How does a small protein grip a surface that mixes greasy side chains with charges of both signs? Covering the nonpolar parts is usually favorable, but any polar group buried along the way gives up water and needs a new partner. Our target, a glutamine amidotransferase from the Terrabacteria group (possibly a single domain of it), poses this problem across a site built from helices, strands and loops.

The target sequence: MPSNRDHLEALREADAIVREEVDKAGLTIWQYFAVVPDFRTTGVREGKHAYDWPCIIRCINTVDVMSAEVPELDWALLKRMTARVTAEVPDICRVCYDLAPKPVGTVEWE

The starting binder, a nanobody: QVQLVESGGGLVQAGGSLRLSCAASGSTDYAYQWGWYRQAPGKQRELVAAINRSGKIGYADSVKGRFTLSRDNAKNTVYLQMNSLKPEDTAVYYCNVEGLYDYWGQGTQVTVSS

Predicted complex (target, then binder):
Amino acid sequence: MPSNRDHLEALREADAIVREEVDKAGLTIWQYFAVVPDFRTTGVREGKHAYDWPCIIRCINTVDVMSAEVPELDWALLKRMTARVTAEVPDICRVCYDLAPKPVGTVEWE
Amino acid sequence: QVQLVESGGGLVQAGGSLRLSCAASGSTDYAYQWGWYRQAPGKQRELVAAINRSGKIGYADSVKGRFTLSRDNAKNTVYLQMNSLKPEDTAVYYCNVEGLYDYWGQGTQVTVSS
């Protein structure tokens, strides 16, 4: 059973990848980060069936600070982040992109 | 765990100024937004000003040109300089940090008398 510390390490690593890839893409996005909820799900790591944590990519853009929308990211970028996260971050086997716009507290999934 | 300590609130006459401070203790490595909200009696809490990880700053229309948000990364502190205060600015002001969790200060009262 992973500890809270192991779970946070996976979150740190996934978040670093998302930050790097969005920065390299040169996109102007207000907030972008990874969330790793502490539950297991089916997925694939390195071409094999796995039962590990999901990673949720959250991107929020705004017209002004008071409104929020979810940007449409290129499939190539989404697929690249998915491939990197599942290959490079131990114990993450699935990547999702969250289409729900911001309500307060949406970084908490548990 | 992050704790937020607010200071600088008080009573001031219309047209006056106040400077609010919010010092964060603990790690904010995963924070992606720092800001100030306010809540007047009988109203919903509203965002006043925010700064993101890249240093971009946004303001509510009602305070643009009068309020200035700044961040001192070395002190892990954000400031809200409030100038040309109006009675409508009377509220409890809350510091907020969004990161792994939503962290909130206890709030500081700002009262602007006419």

Every structure and outcome here is computed by a model, and none is measured. Numbering runs sequentially along each chain, without an antibody scheme. Mutations are always in the binder, and each mutant is made from and compared with the current lead, initially the starting nanobody.

## K56R and L100S

What is your best estimate: do K56R and L100S together strengthen, weaken or preserve binding?

Prediction: They weaken it. In the lead, K56 in CDR2 grazes target W30, and L100 in CDR3 rests against target helix residues L8 and L11. The mutant cannot be placed with confidence, so its contacts are unknown. Losing leucine's nonpolar surface is a plausible cause, though two mutations share the blame. Neither is kept.

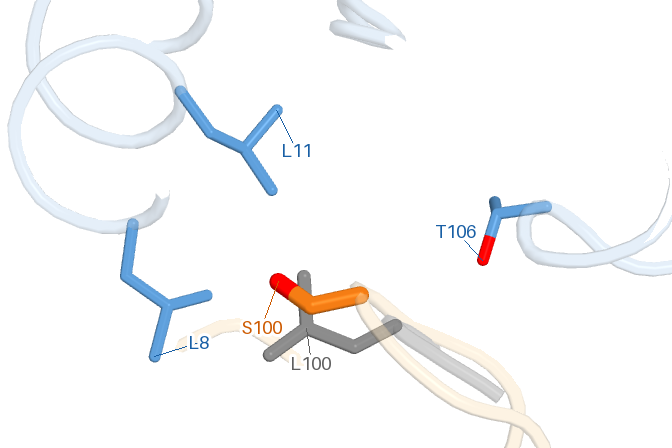
L100S beside target L8 and L11, with the old side chain gray, the new one orange and target residues blue. Only one of the repeated predictions is pictured each time, with dashes for its possible hydrogen bonds; a bond that most other predictions lack is treated as absent in the text.

## K56R and D102E

True or false: K56R with D102E strengthens predicted binding.

Prediction: False; it is essentially unchanged. R56 lies more fully against target W30, while CDR3 position 102 still only brushes target G105 and E108. Binder E98 loses its hydrogen bond to target Q31. The lead stays, but the tolerance of R56 here points to L100S as the earlier problem.

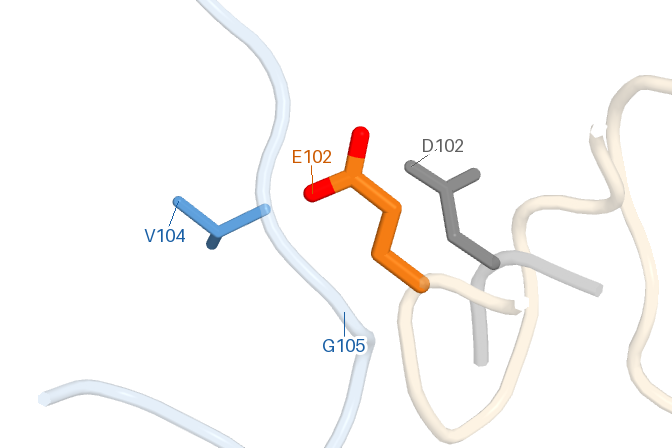
D102E near target V104 and G105.

## G58L and L100Y

If you try G58L and L100Y, what do you anticipate for binding?

Prediction: An improvement. In CDR2, G58 hardly reaches target W30 and V65, whereas leucine supplies a side chain that packs against W30. Y100 keeps target L11 but loses L8, and the pose shifts. Covering the tryptophan may help, though the mutations are not separated. Both enter the new lead.

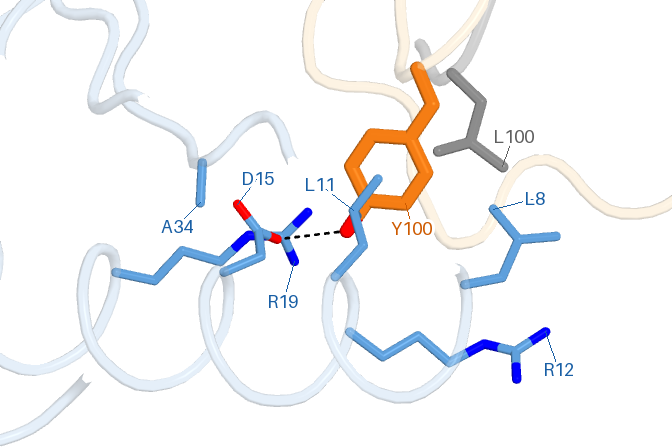
L100Y among target L8, L11, R12 and D15.

## D29S and Y32L

Would you estimate that D29S with Y32L, both in CDR1, strengthens, weakens or preserves binding?

Prediction: Preserves it. Position 29 trades a glancing contact with target R19 for one with R12. Binder Y32 lies against target Q31 and F33, and leucine retains only F33, suggesting that tyrosine's ring is dispensable here. The lead is unchanged.

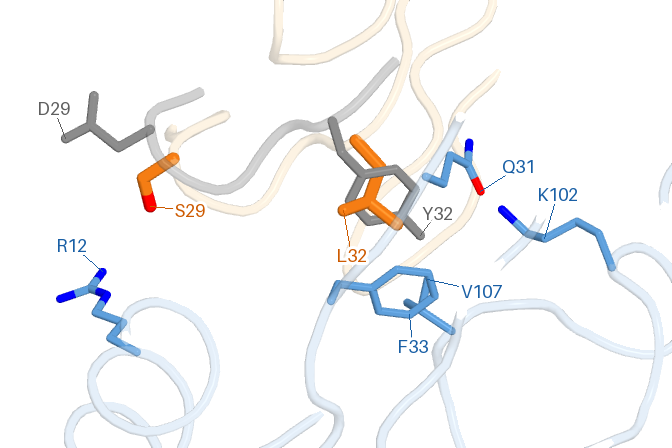
Y32L and D29S with target R12, Q31 and F33.

## Y30W and R53W

True or false: Y30W with R53W tightens the modelled complex.

Prediction: False; binding gets far weaker, and no reliable pose emerges. In the lead, binder Y30 packs against and hydrogen-bonds to target R12. R53, in CDR2, forms a salt bridge with target D15, hydrogen-bonds to the backbone of target Y32 and lies against R19 despite their like charges. Two bulky indoles probably cannot reproduce this polar network. Both are dropped.

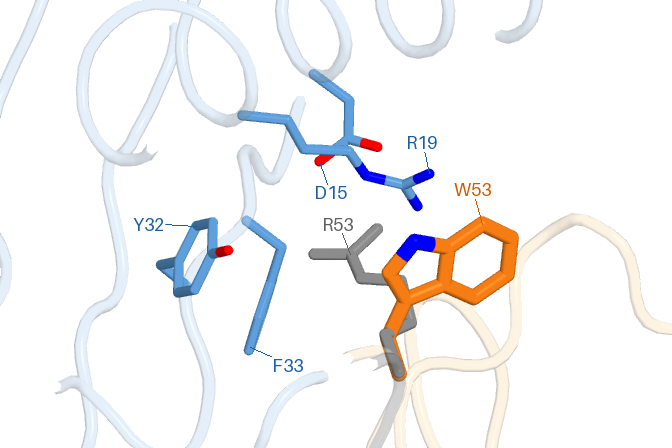
R53W, laid onto the earlier design's pose, with target D15, R19 and Y32.

## Y101F and D102Y

What would you expect for binding from Y101F and D102Y in CDR3?

Prediction: Essentially no change. Position 101 makes no lasting target contact with either ring. Y102 reaches target G105 and V107, where aspartate had no stable contact, but binder E98 loses its salt bridge to target K102. Gain and loss may cancel, and the lead stays.

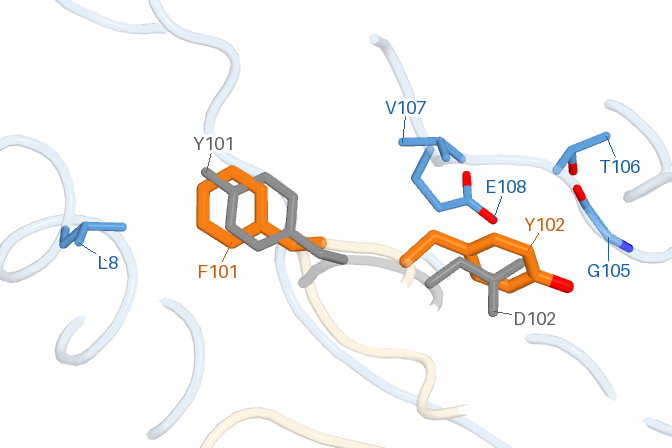
D102Y and Y101F near target G105 and V107.

## Y101G

By your best estimate, does Y101G strengthen, weaken or preserve binding?

Prediction: Preserves it. Neither tyrosine nor glycine touches the target consistently, so removing the whole side chain apparently costs little. The lead retains Y101.

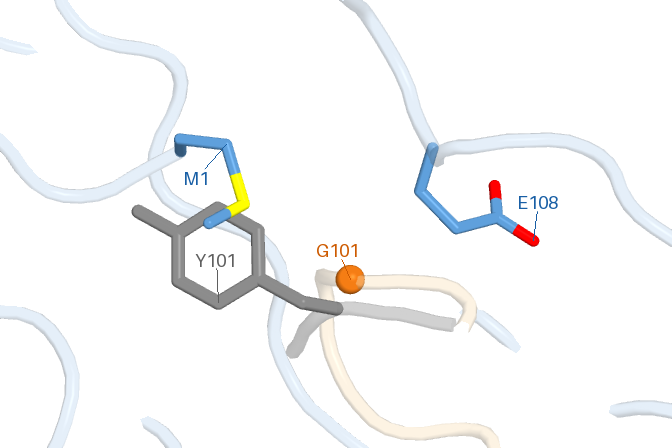
Y101G with target M1 and E108.

## A50W

True or false: A50W, in CDR2, strengthens predicted binding.

Prediction: False; binding gets weaker. Alanine just grazes target W30, while tryptophan packs against both W30 and V104. The added contact does not explain the decline; perhaps so large a ring crowds the interface. A50W is set aside.

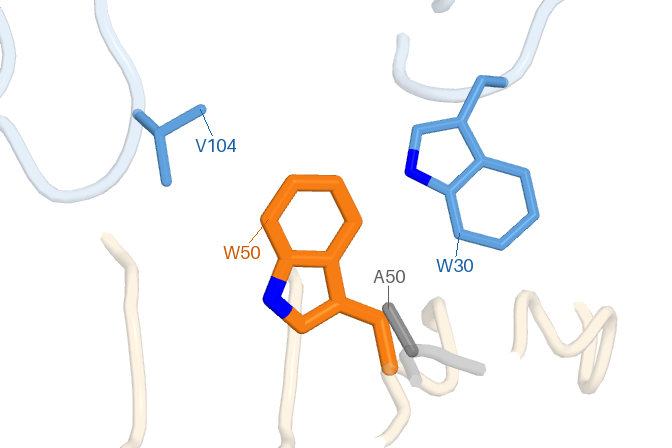
A50W beside target W30 and V104.

## Y100L and Y101R

Suppose you try Y100L with Y101R: what happens to binding?

Prediction: Essentially no change. Leucine covers target L11 as tyrosine does, and R101 forms a salt bridge with target E110 where Y101 had no steady partner. Either large side chain seems to serve at position 100, unless the new bridge masks a loss. The lead stays.

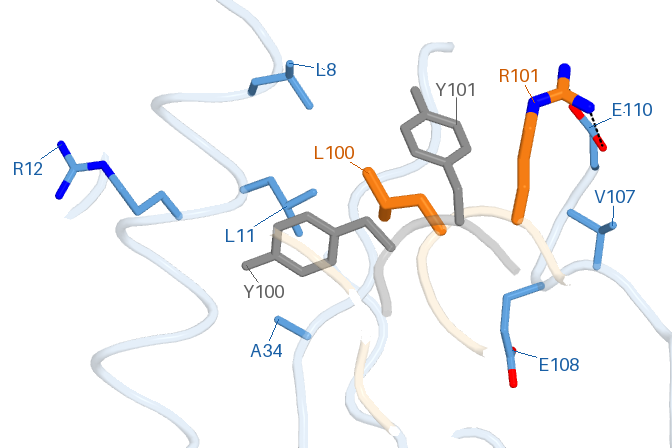
Y100L and Y101R with target L11 and E110.

## Y32H

Can you estimate whether Y32H strengthens, weakens or preserves binding?

Prediction: Strengthens it. Histidine sits against target Q31 and F33 just as tyrosine does, and binder Y30 even loses its hydrogen bond to target R12. The contacts do not account for the gain, though a compact, polar ring may suit a spot between an amide and a phenyl group. This single mutation gives the new lead.

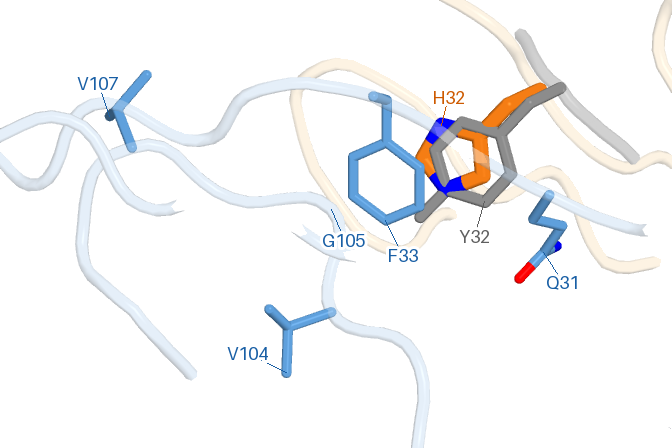
Y32H against target Q31 and F33.

## Y59Q

True or false: Y59Q, in CDR2, improves predicted binding.

Prediction: False; it is about the same. Both side chains only skim target V65, so this position seems peripheral. The lead keeps Y59.

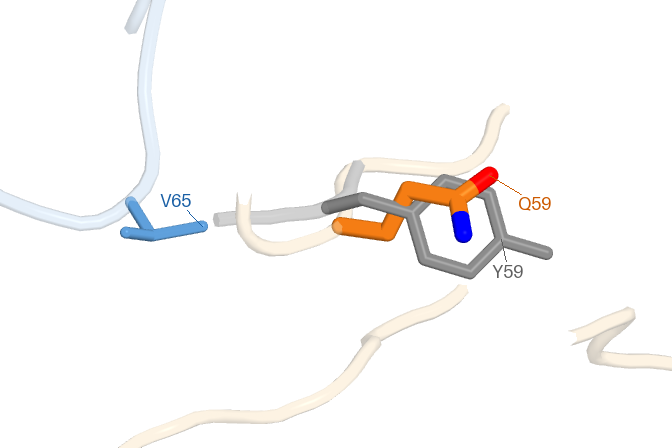
Y59Q near target V65.

## A50P and K56R

If you combine A50P with K56R, what outcome do you anticipate?

Prediction: Binding improves. P50 packs against target W30 and V65, and R56 against W30, replacing two marginal contacts. The pose shifts: binder L58 reaches target V63, Y100 reaches target R12, and binder Y30 leaves target L11. Binder Q33 exchanges its hydrogen bond to target Q31 for packing.

Proline may fill a space too small for tryptophan, but its effect is not isolated from that of R56. Both join the lead.

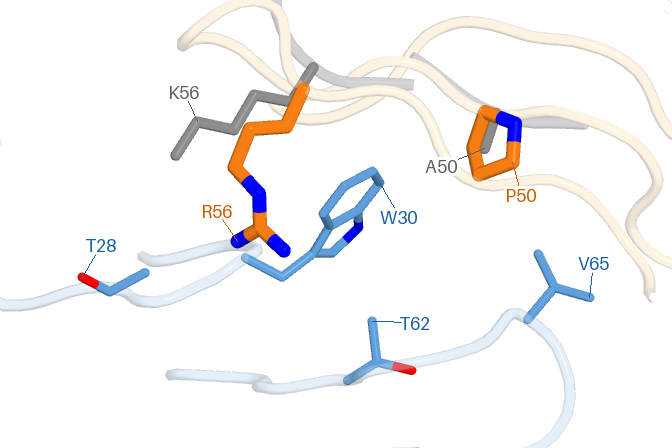
K56R and A50P around target W30 and V65.

## H32Y and L58G

What is your estimate for H32Y with L58G: stronger, weaker or preserved binding?

Prediction: Far weaker. Binder Y32 keeps target F33 and adds packing and a hydrogen bond with D15, while binder Q33 returns to hydrogen bonding with target Q31. But glycine gives up leucine's packing on target W30, V63 and D64, and binder D61 now sits near the like-charged target D64. Lost coverage and the return to tyrosine probably both hurt. The lead stands.

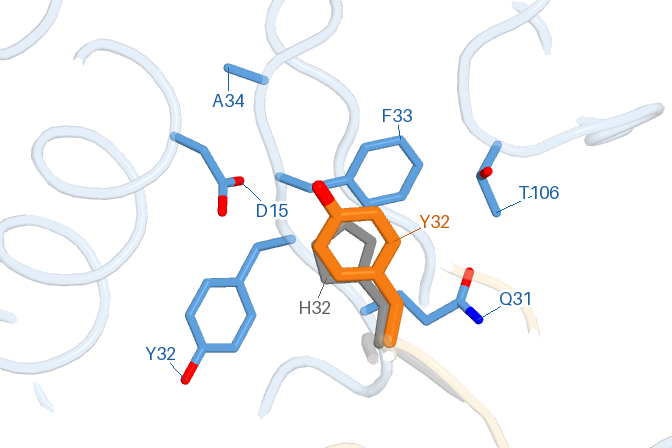
H32Y with target D15, Q31 and F33.

## R56M and E98L

True or false: R56M with E98L strengthens modelled binding.

Prediction: False; binding gets weaker. Methionine still lies against target W30. In CDR3, E98 hydrogen-bonds to target Q31 and pairs with K102, whereas leucine packs on target G105 and V107 instead. New hydrogen bonds, from binder Q33 to target Q31 and binder Y37 to the target G105 backbone, do not rescue the mutant. Losing the carboxylate is the likelier cost, and neither mutation is kept.

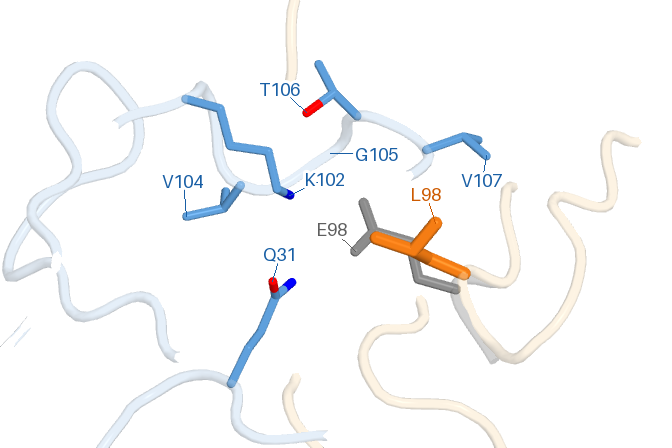
E98L among target Q31, K102, G105 and V107.

## Y30S and I57T

What do you anticipate for binding if you try Y30S and I57T?

Prediction: An improvement. Binder Y30 packs against target R19; with serine there, the backbones of binder residues 29 and 30 both hydrogen-bond to R19. A small side chain may let CDR1 approach the arginine more closely. CDR2 position 57 scarcely touches target W30 either way, though neighboring L58 gains target T62. The pair shares the credit and makes the new lead.

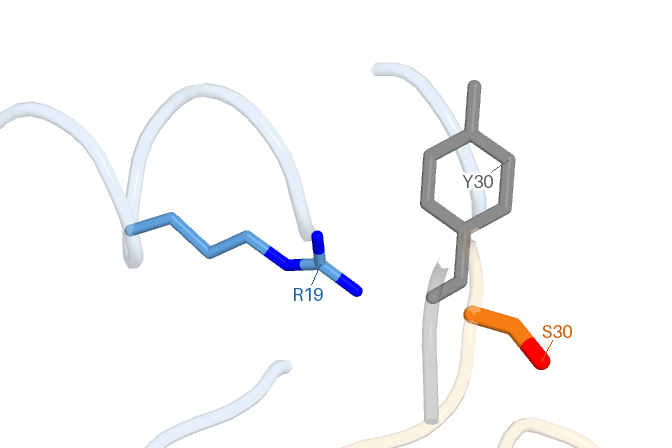
Y30S beside target R19.

## H32Y and T57I

Do H32Y and T57I, by your estimate, strengthen, weaken or preserve binding?

Prediction: They weaken it greatly. Binder H32 now hydrogen-bonds to target Q31 and packs on F33, while tyrosine only packs against the two. I57, like threonine, hardly meets target W30. Binder Q33 switches to hydrogen bonding with target Q31, but S30 loses its bond to target R19 and L58 loses target T62. The result fits a preference for histidine, although T57I may contribute. The lead stays.

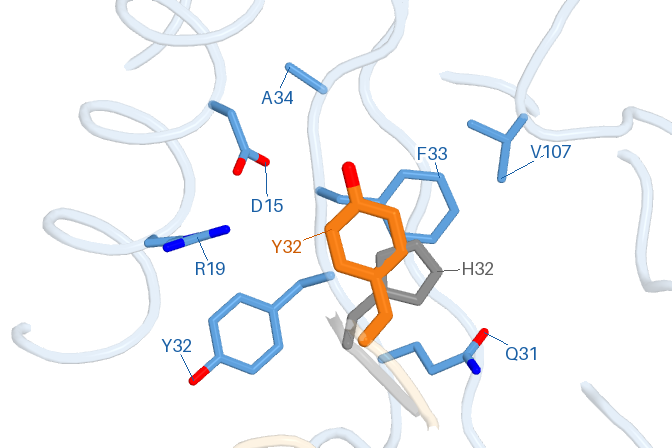
H32Y with target R19, Q31 and F33.

## N52S and R53P

True or false: N52S with R53P, both in CDR2, strengthens predicted binding.

Prediction: False; binding gets much weaker. Serine still packs on target W30 but lacks asparagine's hydrogen bond to its backbone. Proline abandons arginine's contact with target R19 and only brushes W30. Although a like-charge pairing disappears, the lost contacts or proline's constraint on the loop seem to matter more. Both are discarded.

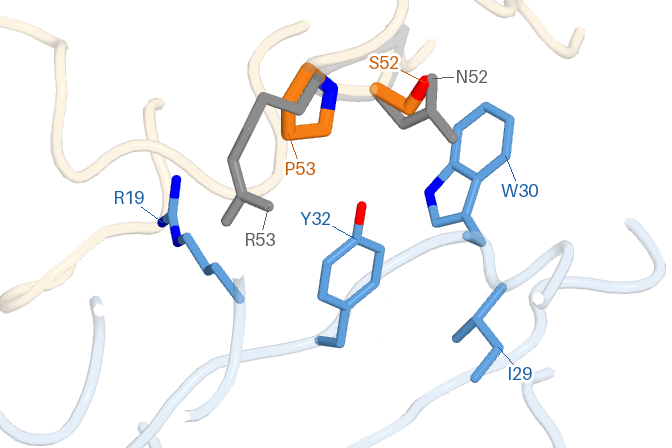
N52S and R53P near target R19 and W30.

## L58R and Y100Q

If you try L58R with Y100Q, how do you expect binding to respond?

Prediction: A large decline. Of leucine's target partners, W30, T62, V63 and D64, arginine keeps only W30. Of tyrosine's, L8, L11, R12 and D15, glutamine keeps only L11. Flexible polar side chains apparently cover these patches poorly, though we cannot divide the loss between them. Neither is kept.

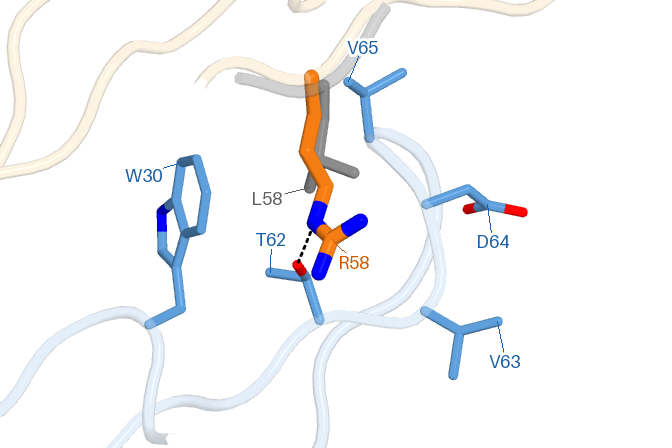
L58R with target W30, T62, V63 and D64.

## What the target wants

The best design overall carries Y30S, Y32H, A50P, K56R, I57T, G58L and L100Y. It is predicted to bind far better than the start, with a confidently modelled interface.

Its sequence: QVQLVESGGGLVQAGGSLRLSCAASGSTDSAHQWGWYRQAPGKQRELVAPINRSGRTLYADSVKGRFTLSRDNAKNTVYLQMNSLKPEDTAVYYCNVEGYYDYWGQGTQVTVSS

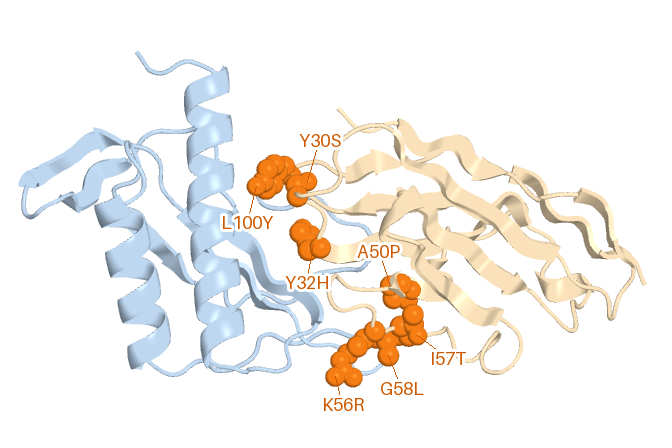
The final complex, with the target pale blue, the binder pale orange and side chains that differ from the start as orange spheres.

The predictions favor compact nonpolar side chains around target W30 and the loop from T62 to V65, supplied by binder P50, L58 and framework L47. They also favor a large, mostly nonpolar residue at binder position 100, tyrosine or leucine, against the helix bearing target L11.

Between these patches, they favor matched polar groups. Binder H32, the one gain shown by a single mutation, bonds to target Q31 and rests on F33. Binder Q33 and N52 hydrogen-bond to target W30, and E98 engages target Q31 and K102. At target R19, the favored arrangement has R53 alongside and a small binder residue 30, with the CDR1 backbone making hydrogen bonds. Binder positions 59, 101 and 102 appear permissive.

The predictions argue against tryptophan at 50 and a return to tyrosine at 32. Less certainly, since these were tested only in pairs, they argue against glycine or arginine at 58, serine or glutamine at 100, tryptophan at 30, and replacing N52, R53 or E98.